Shaping a minibinder against thymidylate synthase

Our target was thymidylate synthase from Archaeoglobi, or possibly one domain of it. The site spanned helices, strands and loops, mixing nonpolar patches with charged side chains.

The target sequence: MELGIIYSGEFGKRFVSNLAYPYLCPTFGACGINGCDYCKRYDFSSSIVYAKELAEPQEIGLYVEEPESYLEPFECDIAVAINVHPDILVSLPEIGEFKALIVPACNQNWCLPGLRKQLAEKCGELGIEFASPKPFCSLTGNSGWISRFIDEFKIGRPEFRVERGGDAIKKVEVIKSDPCGSAYFVAKRMTGYIIESKEDFWKEIHQHQCAYPCMASMDRDVELKEAPFHLAGYIMVYQFSTAAGVEAEEFVPEHFREIVCRAR

The starting design, a helical minibinder of 84 residues: MSDLLKELKNDDGLLEAIARMFQSLQEQYEELYIEFLKKKKNADPDDEDEVAREYRESHASPDKAFNDLMPALFQFILERRKRR

In silico complex, binder last:
Amino acid sequence: MELGIIYSGEFGKRFVSNLAYPYLCPTFGACGINGCDYCKRYDFSSSIVYAKELAEPQEIGLYVEEPESYLEPFECDIAVAINVHPDILVSLPEIGEFKALIVPACNQNWCLPGLRKQLAEKCGELGIEFASPKPFCSLTGNSGWISRFIDEFKIGRPEFRVERGGDAIKKVEVIKSDPCGSAYFVAKRMTGYIIESKEDFWKEIHQHQCAYPCMASMDRDVELKEAPFHLAGYIMVYQFSTAAGVEAEEFVPEHFREIVCRAR
Amino acid sequence: MSDLLKELKNDDGLLEAIARMFQSLQEQYEELYIEFLKKKKNADPDDEDEVAREYRESHASPDKAFNDLMPALFQFILERRKRR
Repeated sequence: MELGIIYSGEFGKRFVSNLAYPYLCPTFGACGINGCDYCKRYDFSSSIVYAKELAEPQEIGLYVEEPESYLEPFECDIAVAINVHPDILVSLPEIGEFKALIVPACNQNWCLPGLRKQLAEKCGELGIEFASPKPFCSLTGNSGWISRFIDEFKIGRPEFRVERGGDAIKKVEVIKSDPCGSAYFVAKRMTGYIIESKEDFWKEIHQHQCAYPCMASMDRDVELKEAPFHLAGYIMVYQFSTAAGVEAEEFVPEHFREIVCRAR
Repeated sequence: MSDLLKELKNDDGLLEAIARMFQSLQEQYEELYIEFLKKKKNADPDDEDEVAREYRESHASPDKAFNDLMPALFQFILERRKRR
């Protein structure tokens, strides 16, 4: 599967690096002296056929007269657009050729609700699959190309396999990770933990998730009514807890339970 | 990226510089994590977001050099692939 990545800012830079460099620790060494298992398992560099760093939208300005001048024509299976100027973003289907478009909103300014609706309508008319996950680690698949992206690159809503010996966490396998790699950090830190109560377990996972420098916005999102950073945290802690066979719904705020507990 | 790994393995100076950067980042992250745990243990519930924000901000400097270098190196490799 071939990727095209159009991006600006630090999240996009890290996203490209996480795919392209199998020796690089996604947590910058926090997972241990010898790196983490993610660094040793996957090299996705040959899957990236186009990568373009743009200036951030505020540096470009309010309006773009010639969106096509910012990119070369490109062809791929999946286009990922991270913090791209709205006028360039809506023009992507005319500039490039792709089967699906992923426009994450770890910051609401990356894809405001009006733009998301416009993109969904345009992609629908062109037969292009569209997702705008908020945050990116909420991405789930129920379509052809986006589901194949998640399965091939192991990126989206975190998924773990946890082996227990009684109350002890013996082994953790990361099946799917958030794009930043915090799933691997949590997996490493939780290995060897002894579960004393579901409350203590939730707090322990939460502590490790919060210790990872997640790049999701900590500013209040108008749709979520909280920071995307908080939602990313609930998704991670819930996914690990349930993989370990520990009920966790009661620790998720009621307004997030549909997104966190009822997602596939 | 088989090609990128081959280029890195054939340049001992570049590989050593990257290894030193990783060691420095690991040391800084360990120090920051210890300080974060102290602050979080002592924080009131109303201050937890501020403690998390400070922890993220403390990573900005060690992250920047890595985030500037590695995507730029990959872009260079992609451009070389197009010329072949």

All structures and binding outcomes here were predicted by computation, and none came from an experiment. Each mutant was built on the best design so far, which we'll call the baseline. Replacements were always in the binder.

1. We began with F22->M and Y55->I. F22 had rested on target L24, while Y55 lay against target A211 and hydrogen-bonded to its backbone. Engineered into the baseline, the pair loosened predicted binding. No reliable binding arrangement emerged, so contacts could not tell us which replacement mattered.

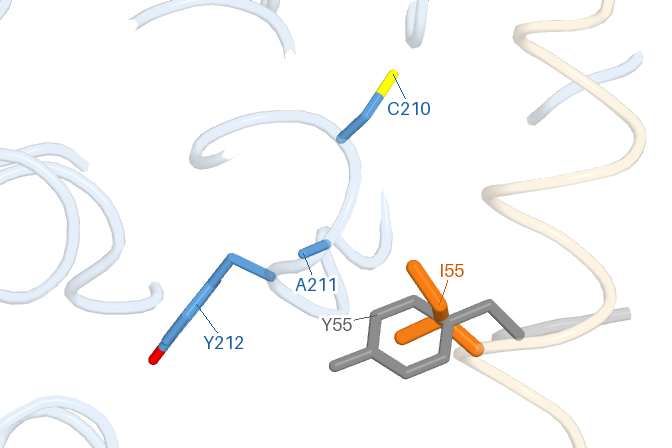
Y55->I beside target C210, A211 and Y212, with the old side chain gray, the new one orange and target residues blue. In every panel, a dashed line is a polar contact in that particular model; the text goes by what most predictions agree on, which may be fewer bonds.

2. Next came K40->F and I77->A. K40, in helix 2, had only grazed target H206, Q207 and C210, and I77 had no steady partner. For this mutant, we'd expect binding to be far stronger than the baseline's, and both replacements were kept. F40 packed against those same residues, while A77 made no lasting contact. A rigid ring plausibly covered that patch better than a flexible lysine, though neither replacement was tested alone.

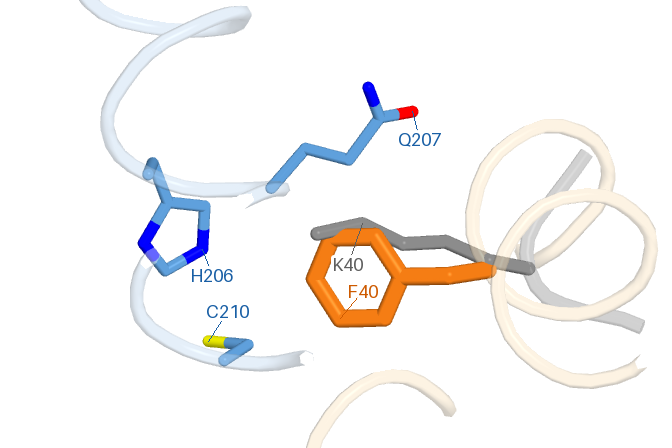
K40->F beside target H206, Q207 and C210.

3. F74->M and K82->L both fell in helix 3. F74 had nestled among target V16, A20, Y21, S45, I48 and A51, and K82 had hydrogen-bonded to the backbone of target V49. Predicted binding afterward was far worse than the baseline's. M74 reached only Y21, and L82 had no steady partner. Losing the ring's broad packing was a likely cause, perhaps along with the hydrogen bond.

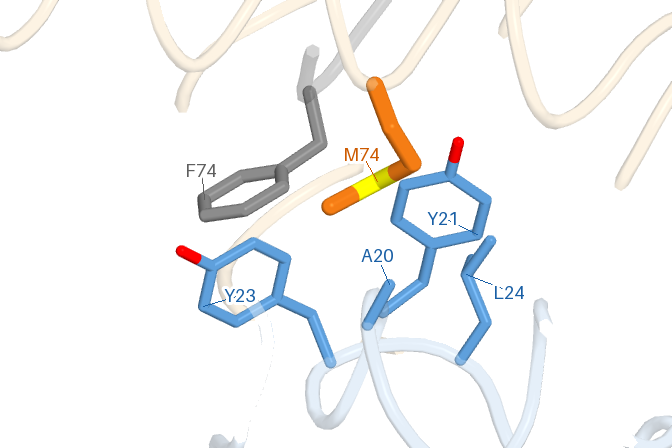
F74->M near target A20, Y21, Y23 and L24, with the old binder laid onto the new pose.

4. Then came M1->Y and F66->I. M1 had no steady target contact, whereas F66 lay on target L24 and F28. This binder was predicted to be a far weaker hit than the baseline. Y1 found no partner, and I66 retained only F28. The smaller, branched side chain may have been unable to span the patch, though its effect wasn't isolated.

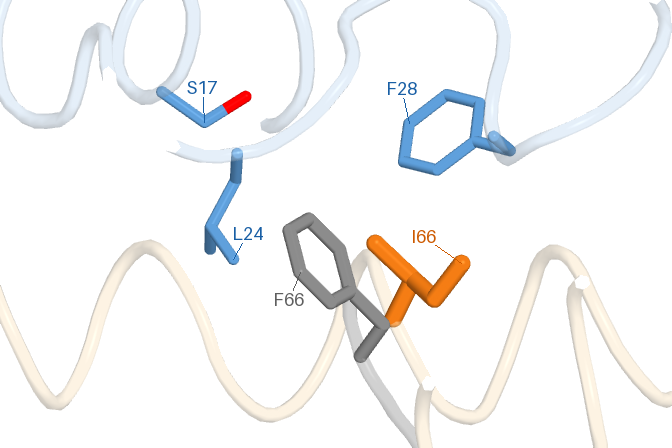
F66->I beside target S17, L24 and F28.

5. K64->Q changed a helix 3 residue with no lasting target contact. Introduced into the baseline, it sharply loosened predicted binding. The binder could no longer be placed with confidence, and the contacts offered no explanation.

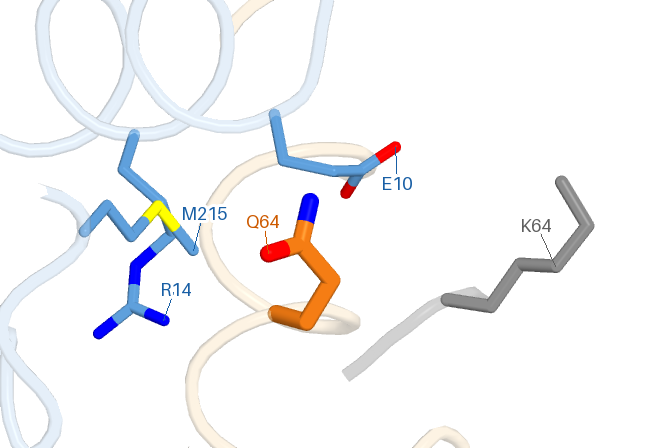
K64->Q near target E10, R14 and M215, with the mutant laid onto the earlier design's pose.

6. R53->V replaced an arginine that packed against target M218, hydrogen-bonded to its backbone and formed a salt bridge with target D219. Here we'd expect binding to be far weaker than the baseline's. V53 kept only the packing, and binder R56 also lost contacts. The likely cost was those polar links, which valine's side chain cannot make.

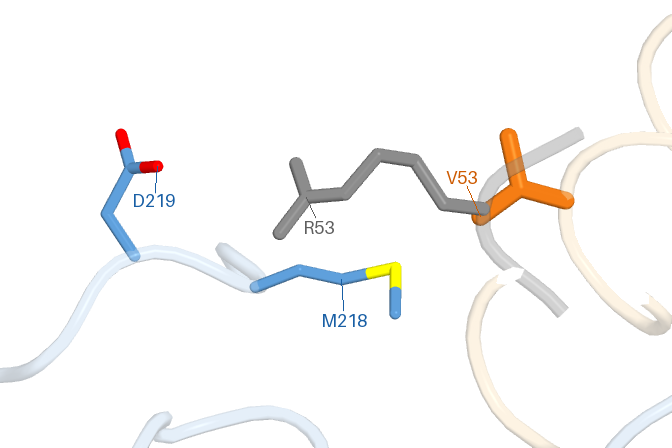
R53->V beside target M218 and D219.

7. F36->W enlarged a helix 2 ring that sat on target C210 and A211. Modelled binding after this replacement was worse than the baseline's. W36 held only A211, and binder F40 and Y55 each lost some packing. Tryptophan was perhaps too bulky to settle there.

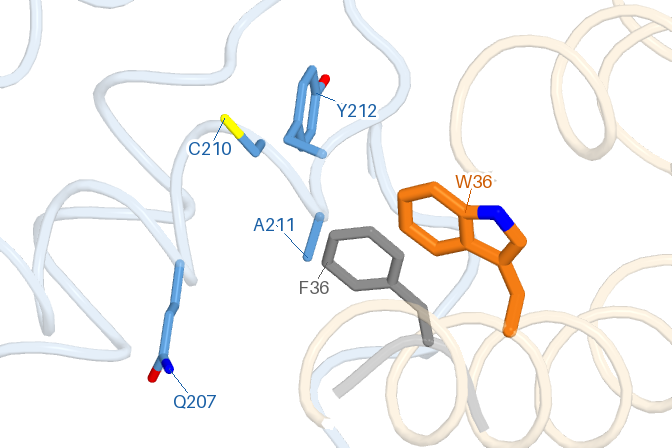
F36->W beside target Q207, C210, A211 and Y212.

8. E48->T changed a helix 3 glutamate that hydrogen-bonded to target H206. The resulting binder was computed to be a weaker hit than the baseline. T48 had no steady partner, and the salt bridge from binder R53 to target D219 disappeared. In this pose, threonine was probably too short to reach the histidine.

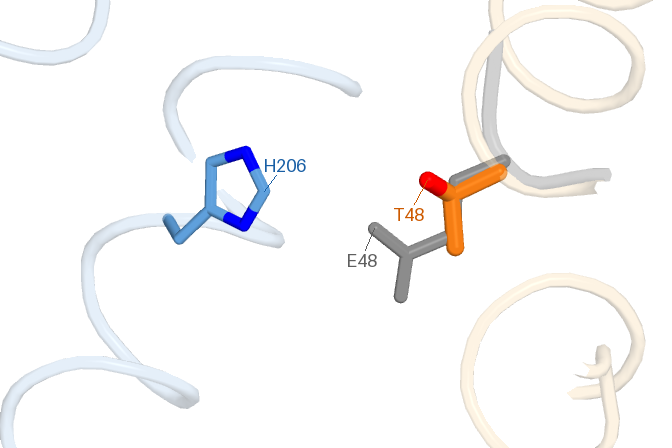
E48->T beside target H206.

9. Q26->E came with F66->W. Both original residues had touched target F28, and F66 also touched target L24. Built into the baseline, the pair loosened predicted binding. E26 moved onto target G32, while W66 kept the old partners and added target P26 and a hydrogen bond to target S17. Binder R53, L78 and K82 lost contacts, which may have outweighed those gains.

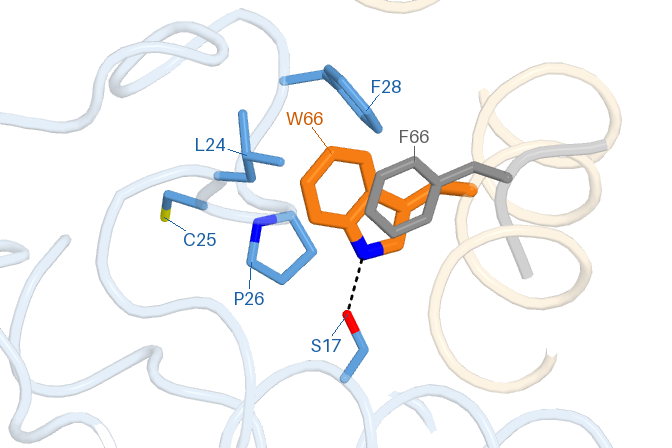
F66->W beside target S17, L24, C25, P26 and F28.

10. H59->N replaced a helix 3 histidine resting on target P213. For this mutant, expected binding was weaker than the baseline's. N59 made no steady contact, and the binder shifted, losing packing against target L24 and F28. The ring against proline may have helped hold the binder in position.

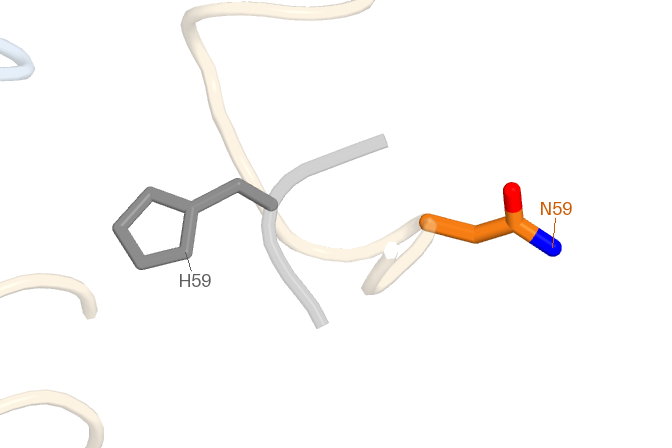
H59->N with the old binder laid onto the new pose and no target residue close enough to draw.

11. Now S2->M, Y33->D, E48->K and Y55->H arrived together. S2 had no steady partner, while Y33 lay against target F185, R189 and A211, hydrogen-bonding to R189. E48 bonded to target H206, and Y55 engaged A211. Predicted binding afterward was better than the baseline's, and all four were carried forward. In a shifted pose, D33 touched target A30 and formed a salt bridge with R189, and H55 stayed on A211. K48 merely brushed target E204 and Q207, and M2 had no steady contact. The salt bridge and new seating may have offset the lost hydrogen bonds, but we can't credit any one replacement.

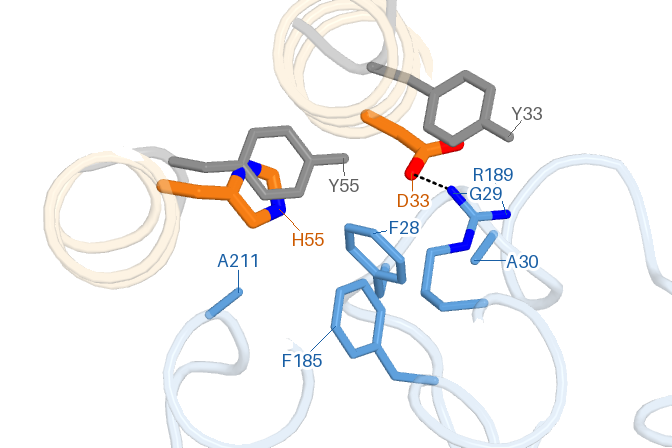
Y33->D and Y55->H near target F28, G29, A30, F185, R189 and A211, with the old binder laid onto the new pose.

12. L37->E changed a helix 2 leucine that now leaned on target R189. This binder was predicted to be a stronger hit than the baseline, and took its place. E37 formed a salt bridge with R189, one helical turn from binder D33. A negative charge presumably suited the arginine better than nonpolar packing alone.

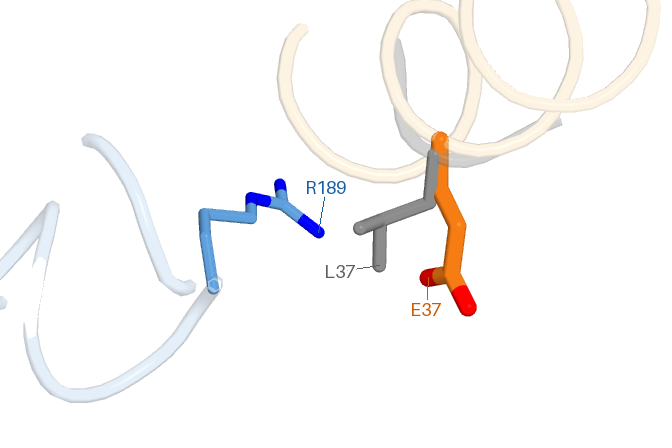
L37->E beside target R189.

13. Q26->I replaced a glutamine that by then rested on target L24. Engineered into the baseline, it roughly preserved predicted binding and was not kept. I26 only skimmed target F28, G29 and A30, and some hydrogen bonds elsewhere disappeared. The glutamine apparently contributed little in that baseline.

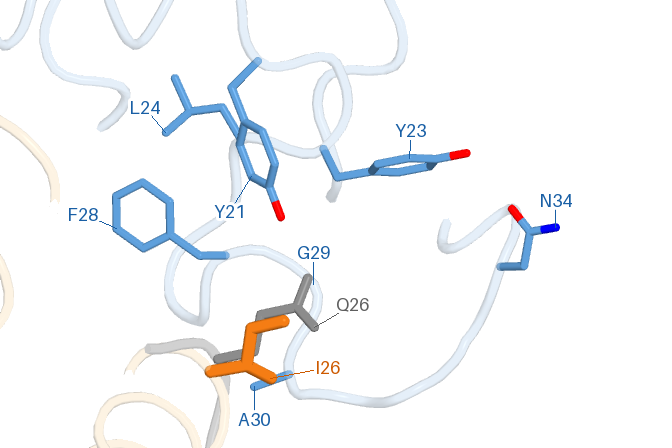
Q26->I near target Y21, Y23, L24, F28, G29, A30 and N34.

14. M2->A, D63->G, F66->N and R81->N were combined. In this baseline, M2 made a backbone hydrogen bond to target D43, and D63 a salt bridge with target R14. F66 lay on target S17 and L24, and R81 grazed target S45, S46 and I48. For this mutant, we'd expect weaker binding than the baseline's. A2 and G63 made only glancing contacts, and N81 no steady ones. N66 hydrogen-bonded to S17 and touched target F28. Losing the salt bridge or the ring could have been responsible, as could glycine's tendency to destabilize helices.

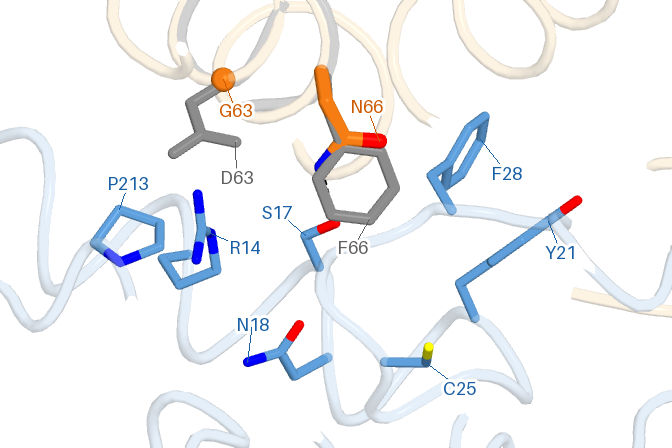
F66->N and D63->G near target R14, S17, N18, Y21, C25, F28 and P213.

15. F36->Y added a hydroxyl to a ring now sitting among target F185, R189, H208 and A211. Computed binding after this replacement was better than the baseline's, and it was kept. Y36 retained those partners and hydrogen-bonded to H208, while binder Q26 gained hydrogen bonds to target Y21 and the backbone of target F28. Tyrosine likely added a polar link without sacrificing packing, unlike the bulkier tryptophan tried in the earlier pose.

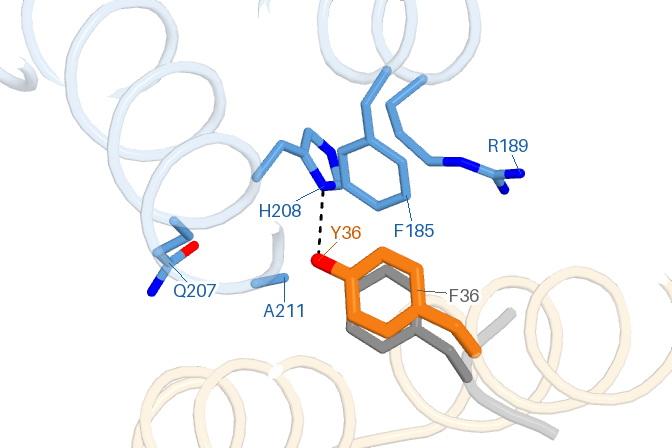
F36->Y beside target F185, R189, Q207, H208 and A211.

That mutant was the best overall, with a confidently modelled interface and predicted binding far better than the starting design's. It carried S2->M, Y33->D, F36->Y, L37->E, K40->F, E48->K, Y55->H and I77->A.

The final sequence: MMDLLKELKNDDGLLEAIARMFQSLQEQYEELDIEYEKKFKNADPDDKDEVAREHRESHASPDKAFNDLMPALFQFALERRKRR

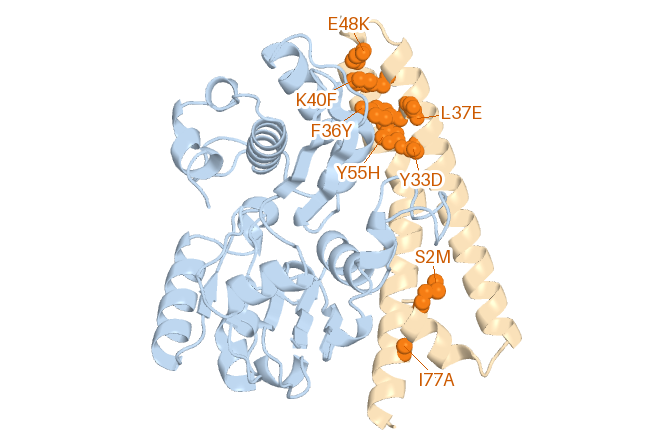
The whole final complex, with the target pale blue, the binder pale orange and side chains that differ from the start as orange spheres.

So what did this target want? Along binder helix 2, the predictions favored acidic side chains facing target R189: glutamate at 37 and, with less direct evidence, aspartate at 33. Beside them they favored rings, with tyrosine at 36 bonding to target H208 and phenylalanine at 40 covering target E204, Q207 and H208.

Along helix 3, the predictions favored keeping histidine at 59 against target P213. Evidence from combined replacements also supported phenylalanines at 66 and 74 on largely nonpolar patches, a ring at 55 against target A211, and aspartate at 63 opposite target R14.

The things to avoid were tryptophan at 36 and, probably, giving up those rings. In the earlier pose, the predictions also disfavored trading the long polar side chains at 48 and 53 for short ones, or lysine at 64 for glutamine, even though that lysine had no steady partner.